# Side-chain changes in a minibinder against a polyketide cyclase/dehydrase

The target was a polyketide cyclase/dehydrase from Actinomycetes.

Target sequence: MDKPDASGSIDVDAPADLVYRLVSDLPGMADLATEYSGGRWLNADGPRVGARFRGTNKRGVRFWSTVSTVTNAEPGKFAFEVRSLGLAVSRWQYDIEPNAEGCRVTESTWDRRPGWFRPVTVLATGVRDRVQENQRNIEATLARLKQAAEATKAADAAERP

Starting binder sequence: HILNEKQVERKNQIVAKRVAERLGEKAGEEFLKFMREAFSQWAKDNGSSVIEKDTFLDMTKKILYFLFENKGIDAEEFIEDVLKELQ

A model of the two together, with the target as the first chain:
């Protein structure tokens, strides 16, 4: 696997399987993401290899649609390839490694855009440095994921006798 | 079938006019800017000042879908009509 264009990691005080359920719940991830704002599964009712997911994205007053295809849905790894209207856009991957205190979550992305399309996307989105923007978005998503996962863990513990 | 830079620009102007008629002058100007940047980068990547017509039509189609999707408009029929005009 070639080196991701942007990547970040965070330690989460929650079980790896809880974190996996959060990241693989693509509709729910809209609450945690910066640009991705919502979506639905198209040919499945959940996250499995080959499942397709239509997403909506926004940045300021700009909106665009994507379709993602899940390529990995296994313990500790959830990944998908993103397309917009037939154009390859990116790959996104979550790696979740259990540790003594919970898990370590890594979010990574690879740019899949054809070369000629890159300057078009700069004009359209206003993002001149997609790597830097993705890095910031990854860090924000991971921080929100940590908060959500740890809150879910706390809520589950309070419900048990 | 091969298109040179002059033929590419002529076709870009035809499509930009159709976009301007449908979405206004600013959208036509935006389309033209998108196509010029895309072709310029494609030419650099390929070391070539000529492009196969089918490759150019595919690029045009994708940029039109991208433009209309970002404005929240379903333009499939319009795009098909424009692409037929470029044949």
């Amino acid at each position: 696997m070639d080196k991701p264009d942007a990547s970040g990691s965070i330690d989460v005080d929650a079980p790896a399987d809880l974190v996996y359920r959060l990241v693989s719940d693509l509709p729910g991830m809209a609450d945690l993401a910066t640009e991705y704002s919502g979506g639905r599964w198209l040919n499945a009712d959940g996250p499995r290899v080959g499942a397709r997911f239509r997403g909506t994205n926004k940045r300021g007053v700009r909106f665009w649609s994507t379709v993602s295809t899940v390529t990995n849905a296994e313990p500790g790894k959830f990944a998908f390839e993103v397309r917009s209207l037939g154009l390859a856009v990116s790959r996104w991957q979550y790696d979740i490694e259990p540790n003594a205190e919970g898990c370590r979550v890594t979010e990574s992305t690879w740019d899949r855009r054809p070369g000629w399309f890159r300057p078009v996307t700069v004009l359209a989105t206003g993002v001149r440095d997609r790597v830097q923007e993705n890095q910031r978005n990854i860090e924000a998503t991971l921080a929100r994921l940590k908060q959500a996962a740890e809150a879910t863990k706390a809520a589950d513990a309070a419900e048990r006798p | 079938h091969i298109l040179n830079e002059k033929q590419v620009e002529r076709k870009n102007q035809i499509v930009a006019k159709r976009v301007a008629e449908r979405l206004g002058e600013k959208a036509g100007e935006e389309f033209l800017k998108f196509m010029r940047e895309a072709f310029s980068q494609w030419a650099k990547d390929n070391g070539s000042s000529v492009i196969e017509k089918d490759t150019f039509l595919d690029m045009t189609k994708k940029i039109l879908y991208f433009l209309f999707e970002n404005k929240g408009i379903d333009a499939e029929e319009f795009i098909e009509d424009v692409l037929k005009e470029l044949q």

All structures and binding outcomes described here were computed, and none was measured.

## Binder helices 2 and 3 along the target helix

Gly28→Ala was predicted to make essentially no difference to binding. This position in binder helix 2 made no consistent contact with the target as either residue. Alanine generally suits a helix better than glycine, but no benefit showed here, and the starting design remained the template on which changes were made.

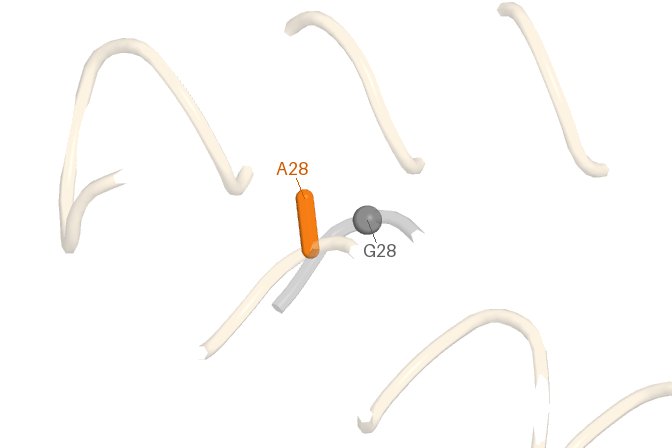
Binder change Gly28→Ala, with no target residue near enough to draw; close-ups show the old side chain in gray, the new one in orange and any target residues in blue. The close-ups each come from a single predicted structure, whose polar contacts are dashed; a bond that most other predictions lack is treated as absent in the text.

Carrying Glu37→Trp/Tyr65→Lys, the binder was predicted to bind more weakly than the template. Glu37, in helix 2, had rested against target Pro119 and Leu123, and Tyr65, in helix 3, against target Leu85. The variant could not be placed reliably on the target, so its contacts offered no explanation. Neither change was kept.

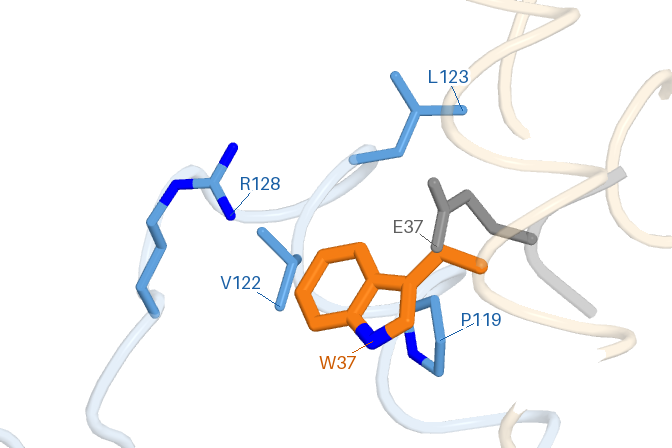
Glu37→Trp with target Pro119, Val122, Leu123 and Arg128.

With Phe34→Ala/Ala38→Leu, computed binding came out far weaker than for the template. Both positions lay in helix 2, where Phe34 had met target Val120 and Leu123, and Ala38 had met target Trp116. No dependable model of the new complex emerged. Alanine may have left too little nonpolar surface at position 34, or leucine may have crowded the target tryptophan.

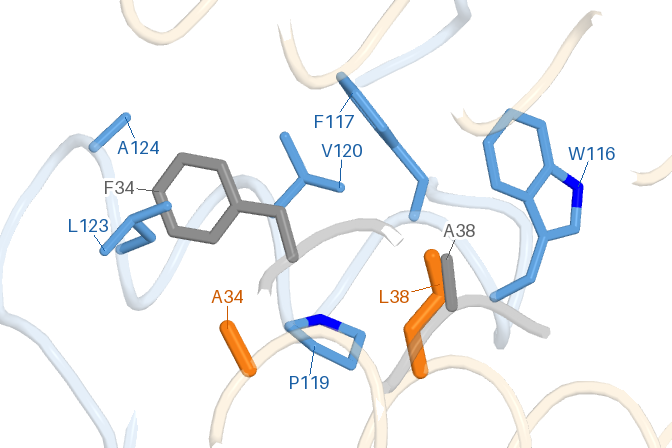
Phe34→Ala/Ala38→Leu with target Trp116, Phe117, Pro119, Val120, Leu123 and Ala124.

Asp45→Val/Ile63→Leu was predicted to impair binding severely. Asp45, in helix 2, had only grazed target Gly115 and Trp116, while Ile63, in helix 3, had lain against that same tryptophan. The variant's position on the target was uncertain, and the cost of removing a charge could not be separated from that of moving a side-chain branch.

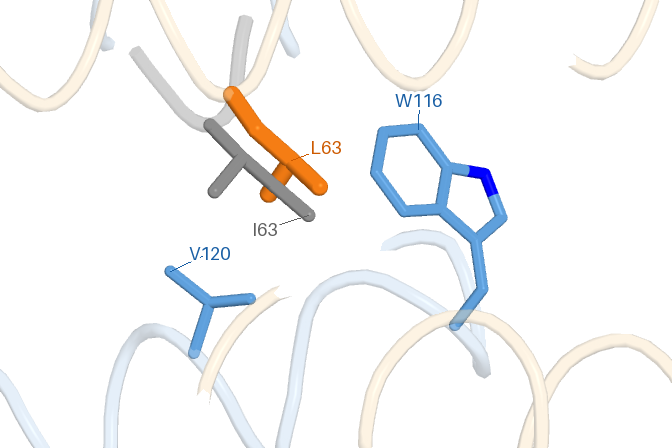
Ile63→Leu with target Trp116 and Val120.

Carrying Gln41→Asn, the design was expected to be a weaker binder than the template. Gln41 had reached from helix 2 to target Trp116 and Pro119. Asparagine keeps the amide but is a methylene shorter, so reach may have mattered, although the variant gave no reliable bound structure in which to check this.

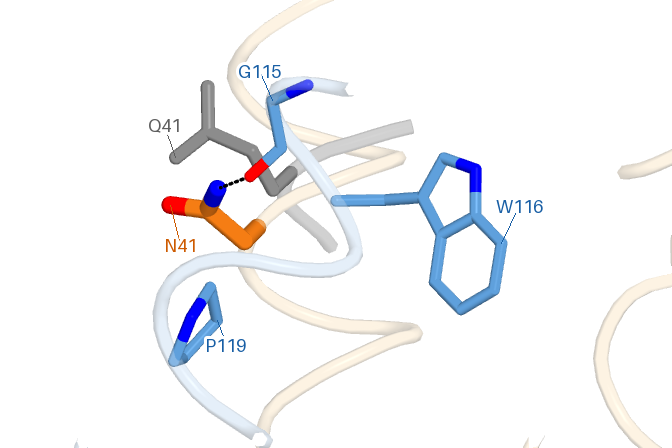
Gln41→Asn with target Gly115, Trp116 and Pro119.

With Phe34→Thr/Tyr65→Gln, predicted binding came out far stronger, and this variant became the template. The smaller residues kept the partners of the rings they replaced: Thr34 met target Val120 and Leu123, and Gln65 met target Leu85. Elsewhere, binder Ile63 gained contact with target Val120, and binder Phe66 with target Trp64. Binder Gln41 exchanged target Pro119 for Gly115, and binder Glu69 lost target Leu85.

Removing aromatic bulk may have let both helices settle more favorably against the target. Neither change was tested alone, so the gain belonged to the pair.

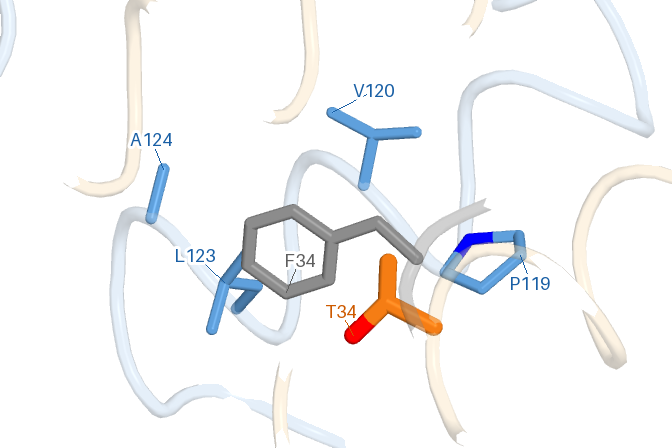
Phe34→Thr with target Pro119, Val120, Leu123 and Ala124.

## Helix 3 and the target strands

Ile63→Val/Phe66→Asp was predicted to leave binding about the same. Valine preserved the contact of Ile63 with target Val120. Phe66 had touched target Trp64, Leu85, Phe117, Val120 and Ala124, whereas aspartate kept only Val120 and Ala124 and formed a hydrogen bond to the latter's backbone. That bond may have offset the lost nonpolar packing. The template was unchanged.

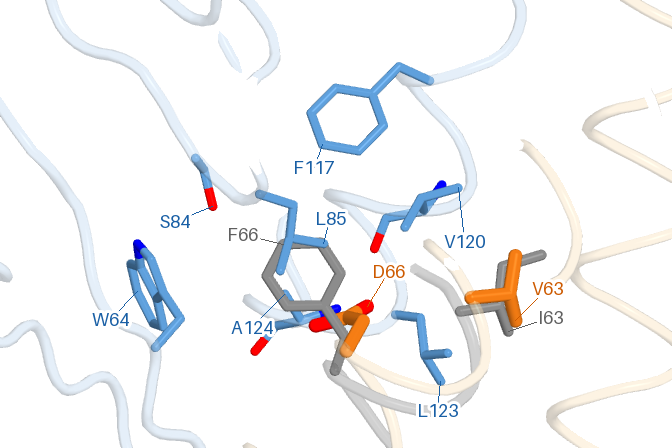
Ile63→Val/Phe66→Asp with target residues including Trp64, Leu85, Phe117, Val120 and Ala124.

Carrying Asn70→Tyr, the binder was modelled as weaker than the template. Asn70, in helix 3, had contacted target Arg62 and Ala124 and hydrogen-bonded to the backbones of target Phe63 and Ala124. Tyrosine lay against target Arg62, Trp64, Ala124 and Thr125 but made neither bond, and binder Phe66 lost target Trp64. Broader contact apparently did not compensate for the lost backbone bonds.

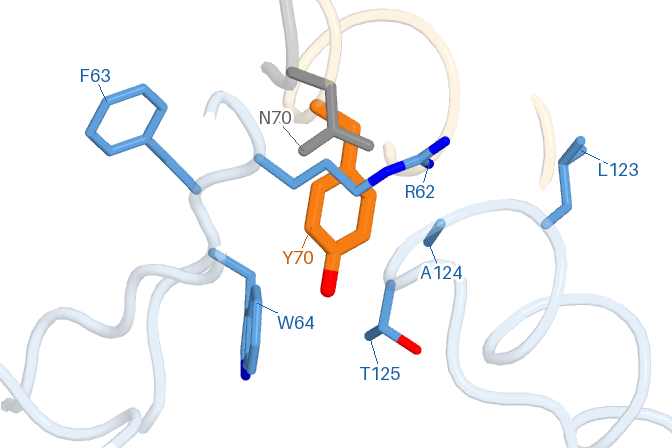
Asn70→Tyr with target Arg62, Phe63, Trp64, Leu123, Ala124 and Thr125.

With Lys62→Gly, computed binding came out far weaker than for the template. Lys62 had extended from helix 3 along target Leu85 and Leu87, presumably using the hydrocarbon part of its side chain. Glycine only brushed target Leu85 and Val120. Binder Ala38 also lost target Trp116, and binder Asn70 lost both its packing and its hydrogen bond with target Ala124. These distant losses suggested a shift of the whole interface, perhaps aided by glycine's tendency to loosen helices.

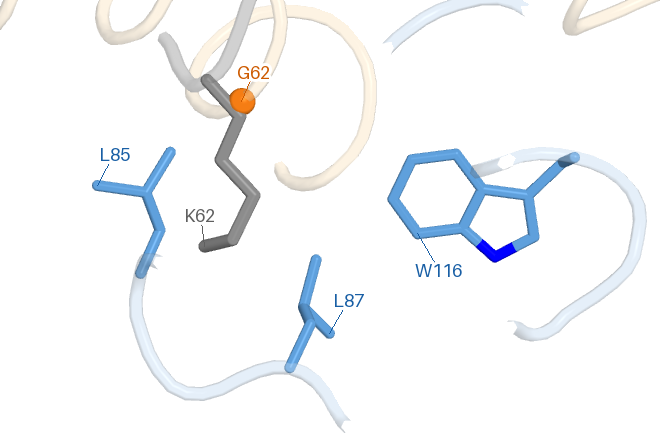
Lys62→Gly with target Leu85, Leu87 and Trp116.

## Around target Trp116, Val120 and Leu123

Ala38→Ile was predicted to impair binding greatly. Alanine had contacted target Trp116, and isoleucine added target Pro119 and Val120, but binder Thr34 lost its own contact with Val120. The branched side chain probably acted as a wedge where helix 2 needed to approach closely, a reading consistent with the earlier variant containing Leu38.

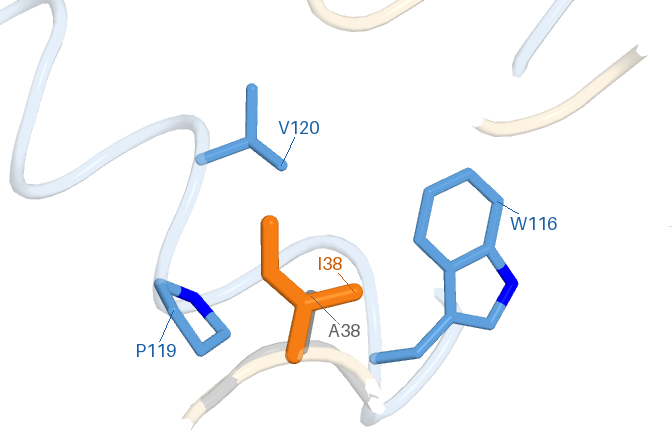
Ala38→Ile with target Trp116, Pro119 and Val120.

Carrying Asp45→Leu/Leu67→Phe, the binder was expected to be far weaker than the template. Both changes turned marginal contacts into fuller ones, Leu45 with target Gly115 and Phe67, in helix 3, with target Leu123. The contacts therefore did not explain the loss.

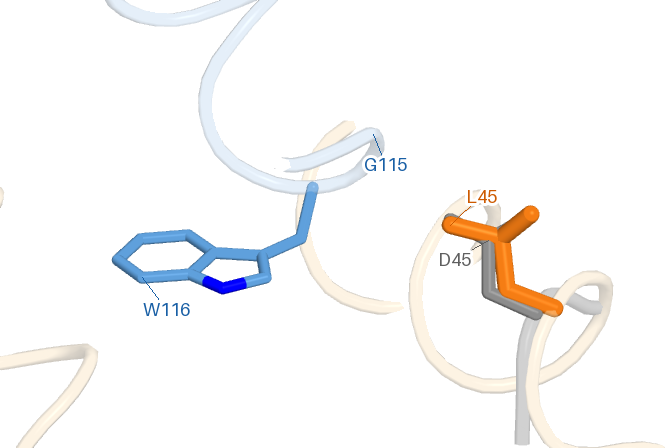
Asp45→Leu with target Gly115 and Trp116.

With Trp42→Thr/Lys62→Tyr, modelled binding came out far weaker than for the template. Trp42, in helix 2, had leaned on target Trp116, which threonine scarcely reached. Tyr62 retained lysine's contacts with target Leu85 and Leu87, added Trp116 and Phe117, and hydrogen-bonded to the Leu85 backbone. Binder Asp58 gained target Trp116, and binder Glu69 gained target Phe63 but lost its hydrogen bond to target Ser65. Binder Phe66 and Asn70 lost target Trp64 and Arg62, respectively. Either the missing indole ring or rearrangement around the tyrosine could have outweighed the new contacts.

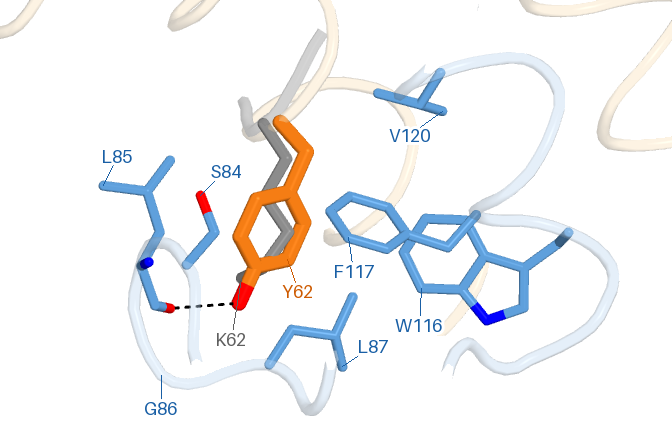
Lys62→Tyr with target residues including Leu85, Leu87, Trp116 and Phe117.

Ile63→Trp was predicted to weaken binding sharply. Tryptophan kept isoleucine's contact with target Val120 and added Leu123, so lost contact was no explanation. Since valine had been tolerated here as part of a pair, the large ring may simply have been too bulky for the space.

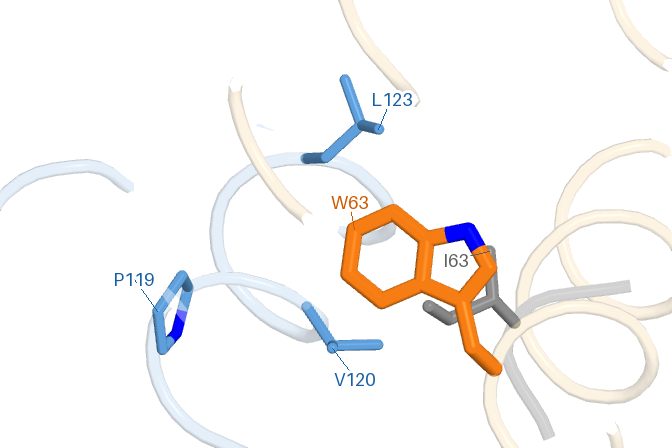
Ile63→Trp with target Pro119, Val120 and Leu123.

Carrying Thr34→Trp/Gln41→Glu, the design was predicted to be a weaker binder than the template. Trp34 added target Ala124 to threonine's contacts with Val120 and Leu123, and Glu41 added target Pro119 to glutamine's contacts with Gly115 and Trp116. Binder Lys33 gained target Leu123, while binder Asn70 lost target Arg62. Renewed aromatic bulk at position 34 was a plausible cause, as was a new charge beside a nonpolar surface.

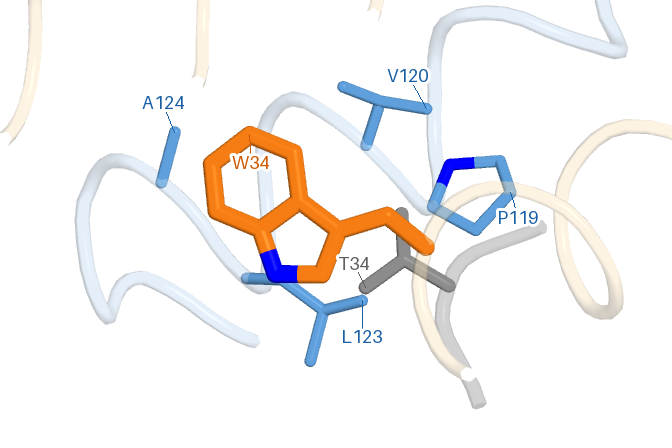
Thr34→Trp with target Pro119, Val120, Leu123 and Ala124.

With Glu30→Gly/Asp45→Ile, computed binding came out weaker than for the template. Glycine gave up the faint contact of Glu30 with target Leu123, Ile45 met target Gly115 more fully than aspartate had, and binder Phe66 lost target Trp64. Glycine may have destabilized helix 2. Valine, leucine and isoleucine at position 45 had now all accompanied predicted losses, though always alongside another change.

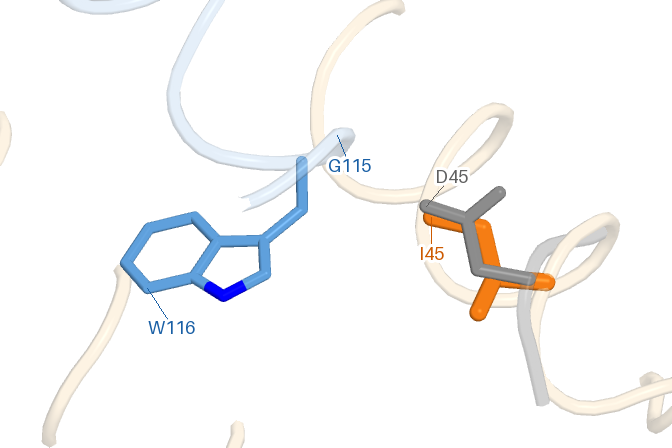
Asp45→Ile with target Gly115 and Trp116.

## The target's Phe63 strand and neighboring helix

Asn70→Ser was predicted to improve binding, and it was carried into the template. Serine kept the packing and the backbone hydrogen bond at target Ala124 but no longer contacted target Arg62. The bond with target Phe63 now ran from backbone to backbone. A shorter polar side chain may have let the main chains pair more comfortably, which would also fit the poorer result with tyrosine.

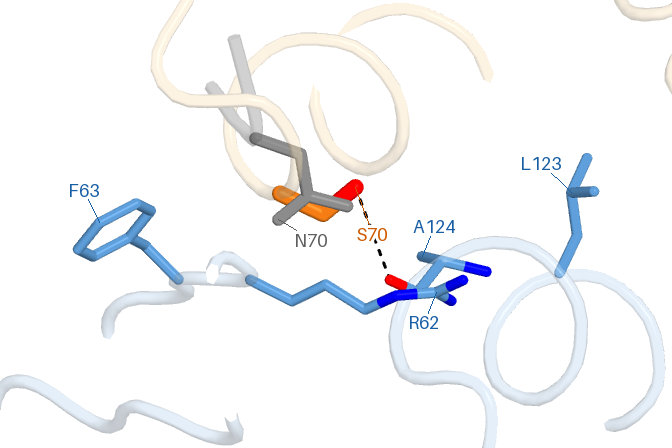
Asn70→Ser with target Arg62, Phe63, Leu123 and Ala124.

Carrying Phe31→Leu, the binder was modelled as stronger than the Ser70 template and replaced it. This helix 2 position only skimmed target Leu123 both before and after, so the contacts did not account for the gain. An effect on the binder's internal packing was possible.

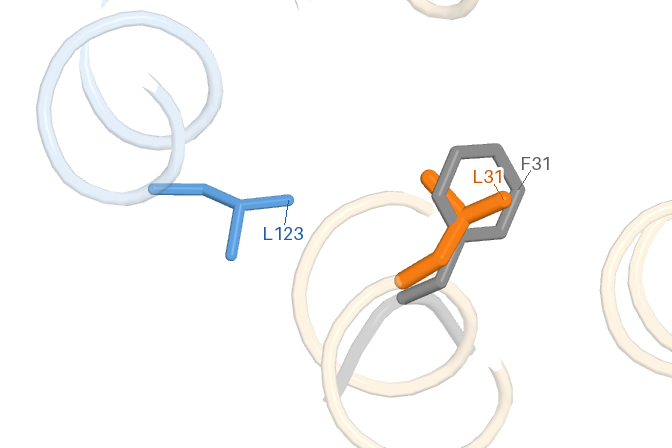
Phe31→Leu with target Leu123.

With Ala38→Tyr, predicted binding came out far weaker than for the template, and the change was not kept. Tyrosine retained alanine's contact with target Trp116 and added Val120. As with isoleucine, a larger side chain touched more of the target yet fared worse, suggesting that there was room here for little more than a methyl group.

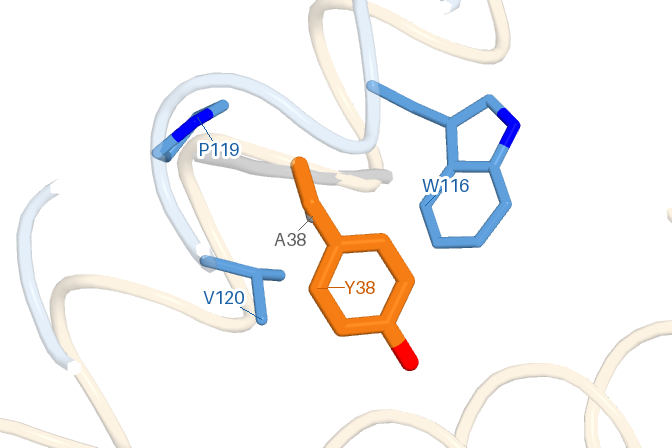
Ala38→Tyr with target Trp116, Pro119 and Val120.

## The interface as a whole

The best-ranked design carried Phe31→Leu/Phe34→Thr/Tyr65→Gln/Asn70→Ser. It was predicted to bind far more strongly than the starting design, and its interface was modelled with confidence.

Final binder sequence: HILNEKQVERKNQIVAKRVAERLGEKAGEELLKTMREAFSQWAKDNGSSVIEKDTFLDMTKKILQFLFESKGIDAEEFIEDVLKELQ

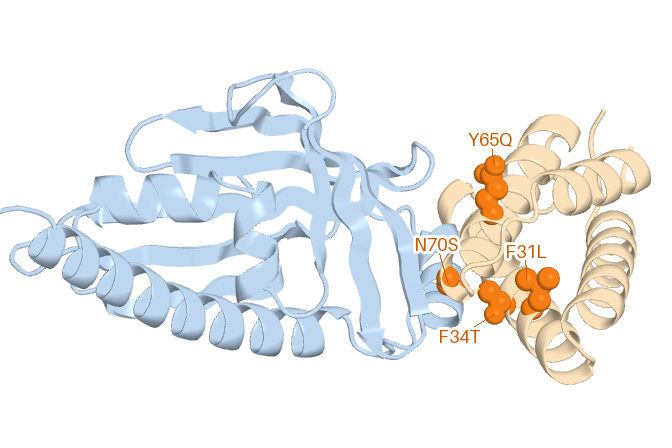
The whole final complex, with the target in pale blue, the binder in pale orange and side chains that differ from the start as orange spheres.

The predictions favored a binder that fitted closely around the target's nonpolar helix. Binder Ala38, Gln41, Trp42, Met59 and Ile63 surrounded target Trp116, while binder Thr34, Glu37, Ile63, Phe66 and Leu67 covered the target surface from Pro119 to Ala124. Alongside, the long polar side chains of binder Lys62 and Gln65 lay against target Leu87 and Leu85, respectively. Hydrogen bonds tied helix 3 to a target strand, from binder Glu69 to target Ser65 and from the binder's Ser70 backbone to that of target Phe63.

Single changes favored a very small side chain at binder position 38, glutamine's length at 41, lysine over glycine at 62, a moderate aliphatic residue at 63, a small polar one at 70, and leucine over phenylalanine at 31. Thr34 and Gln65 were favored as a pair, and support for keeping Trp42 and Asp45 likewise came only from paired changes. Phe66, despite its broad contacts, could give way to a hydrogen-bonding aspartate when accompanied by Val63. Above all, the predictions argued against removing the side chain at 62 or adding bulk at 38, 63 or 70, where reaching more of the target went with weaker computed binding.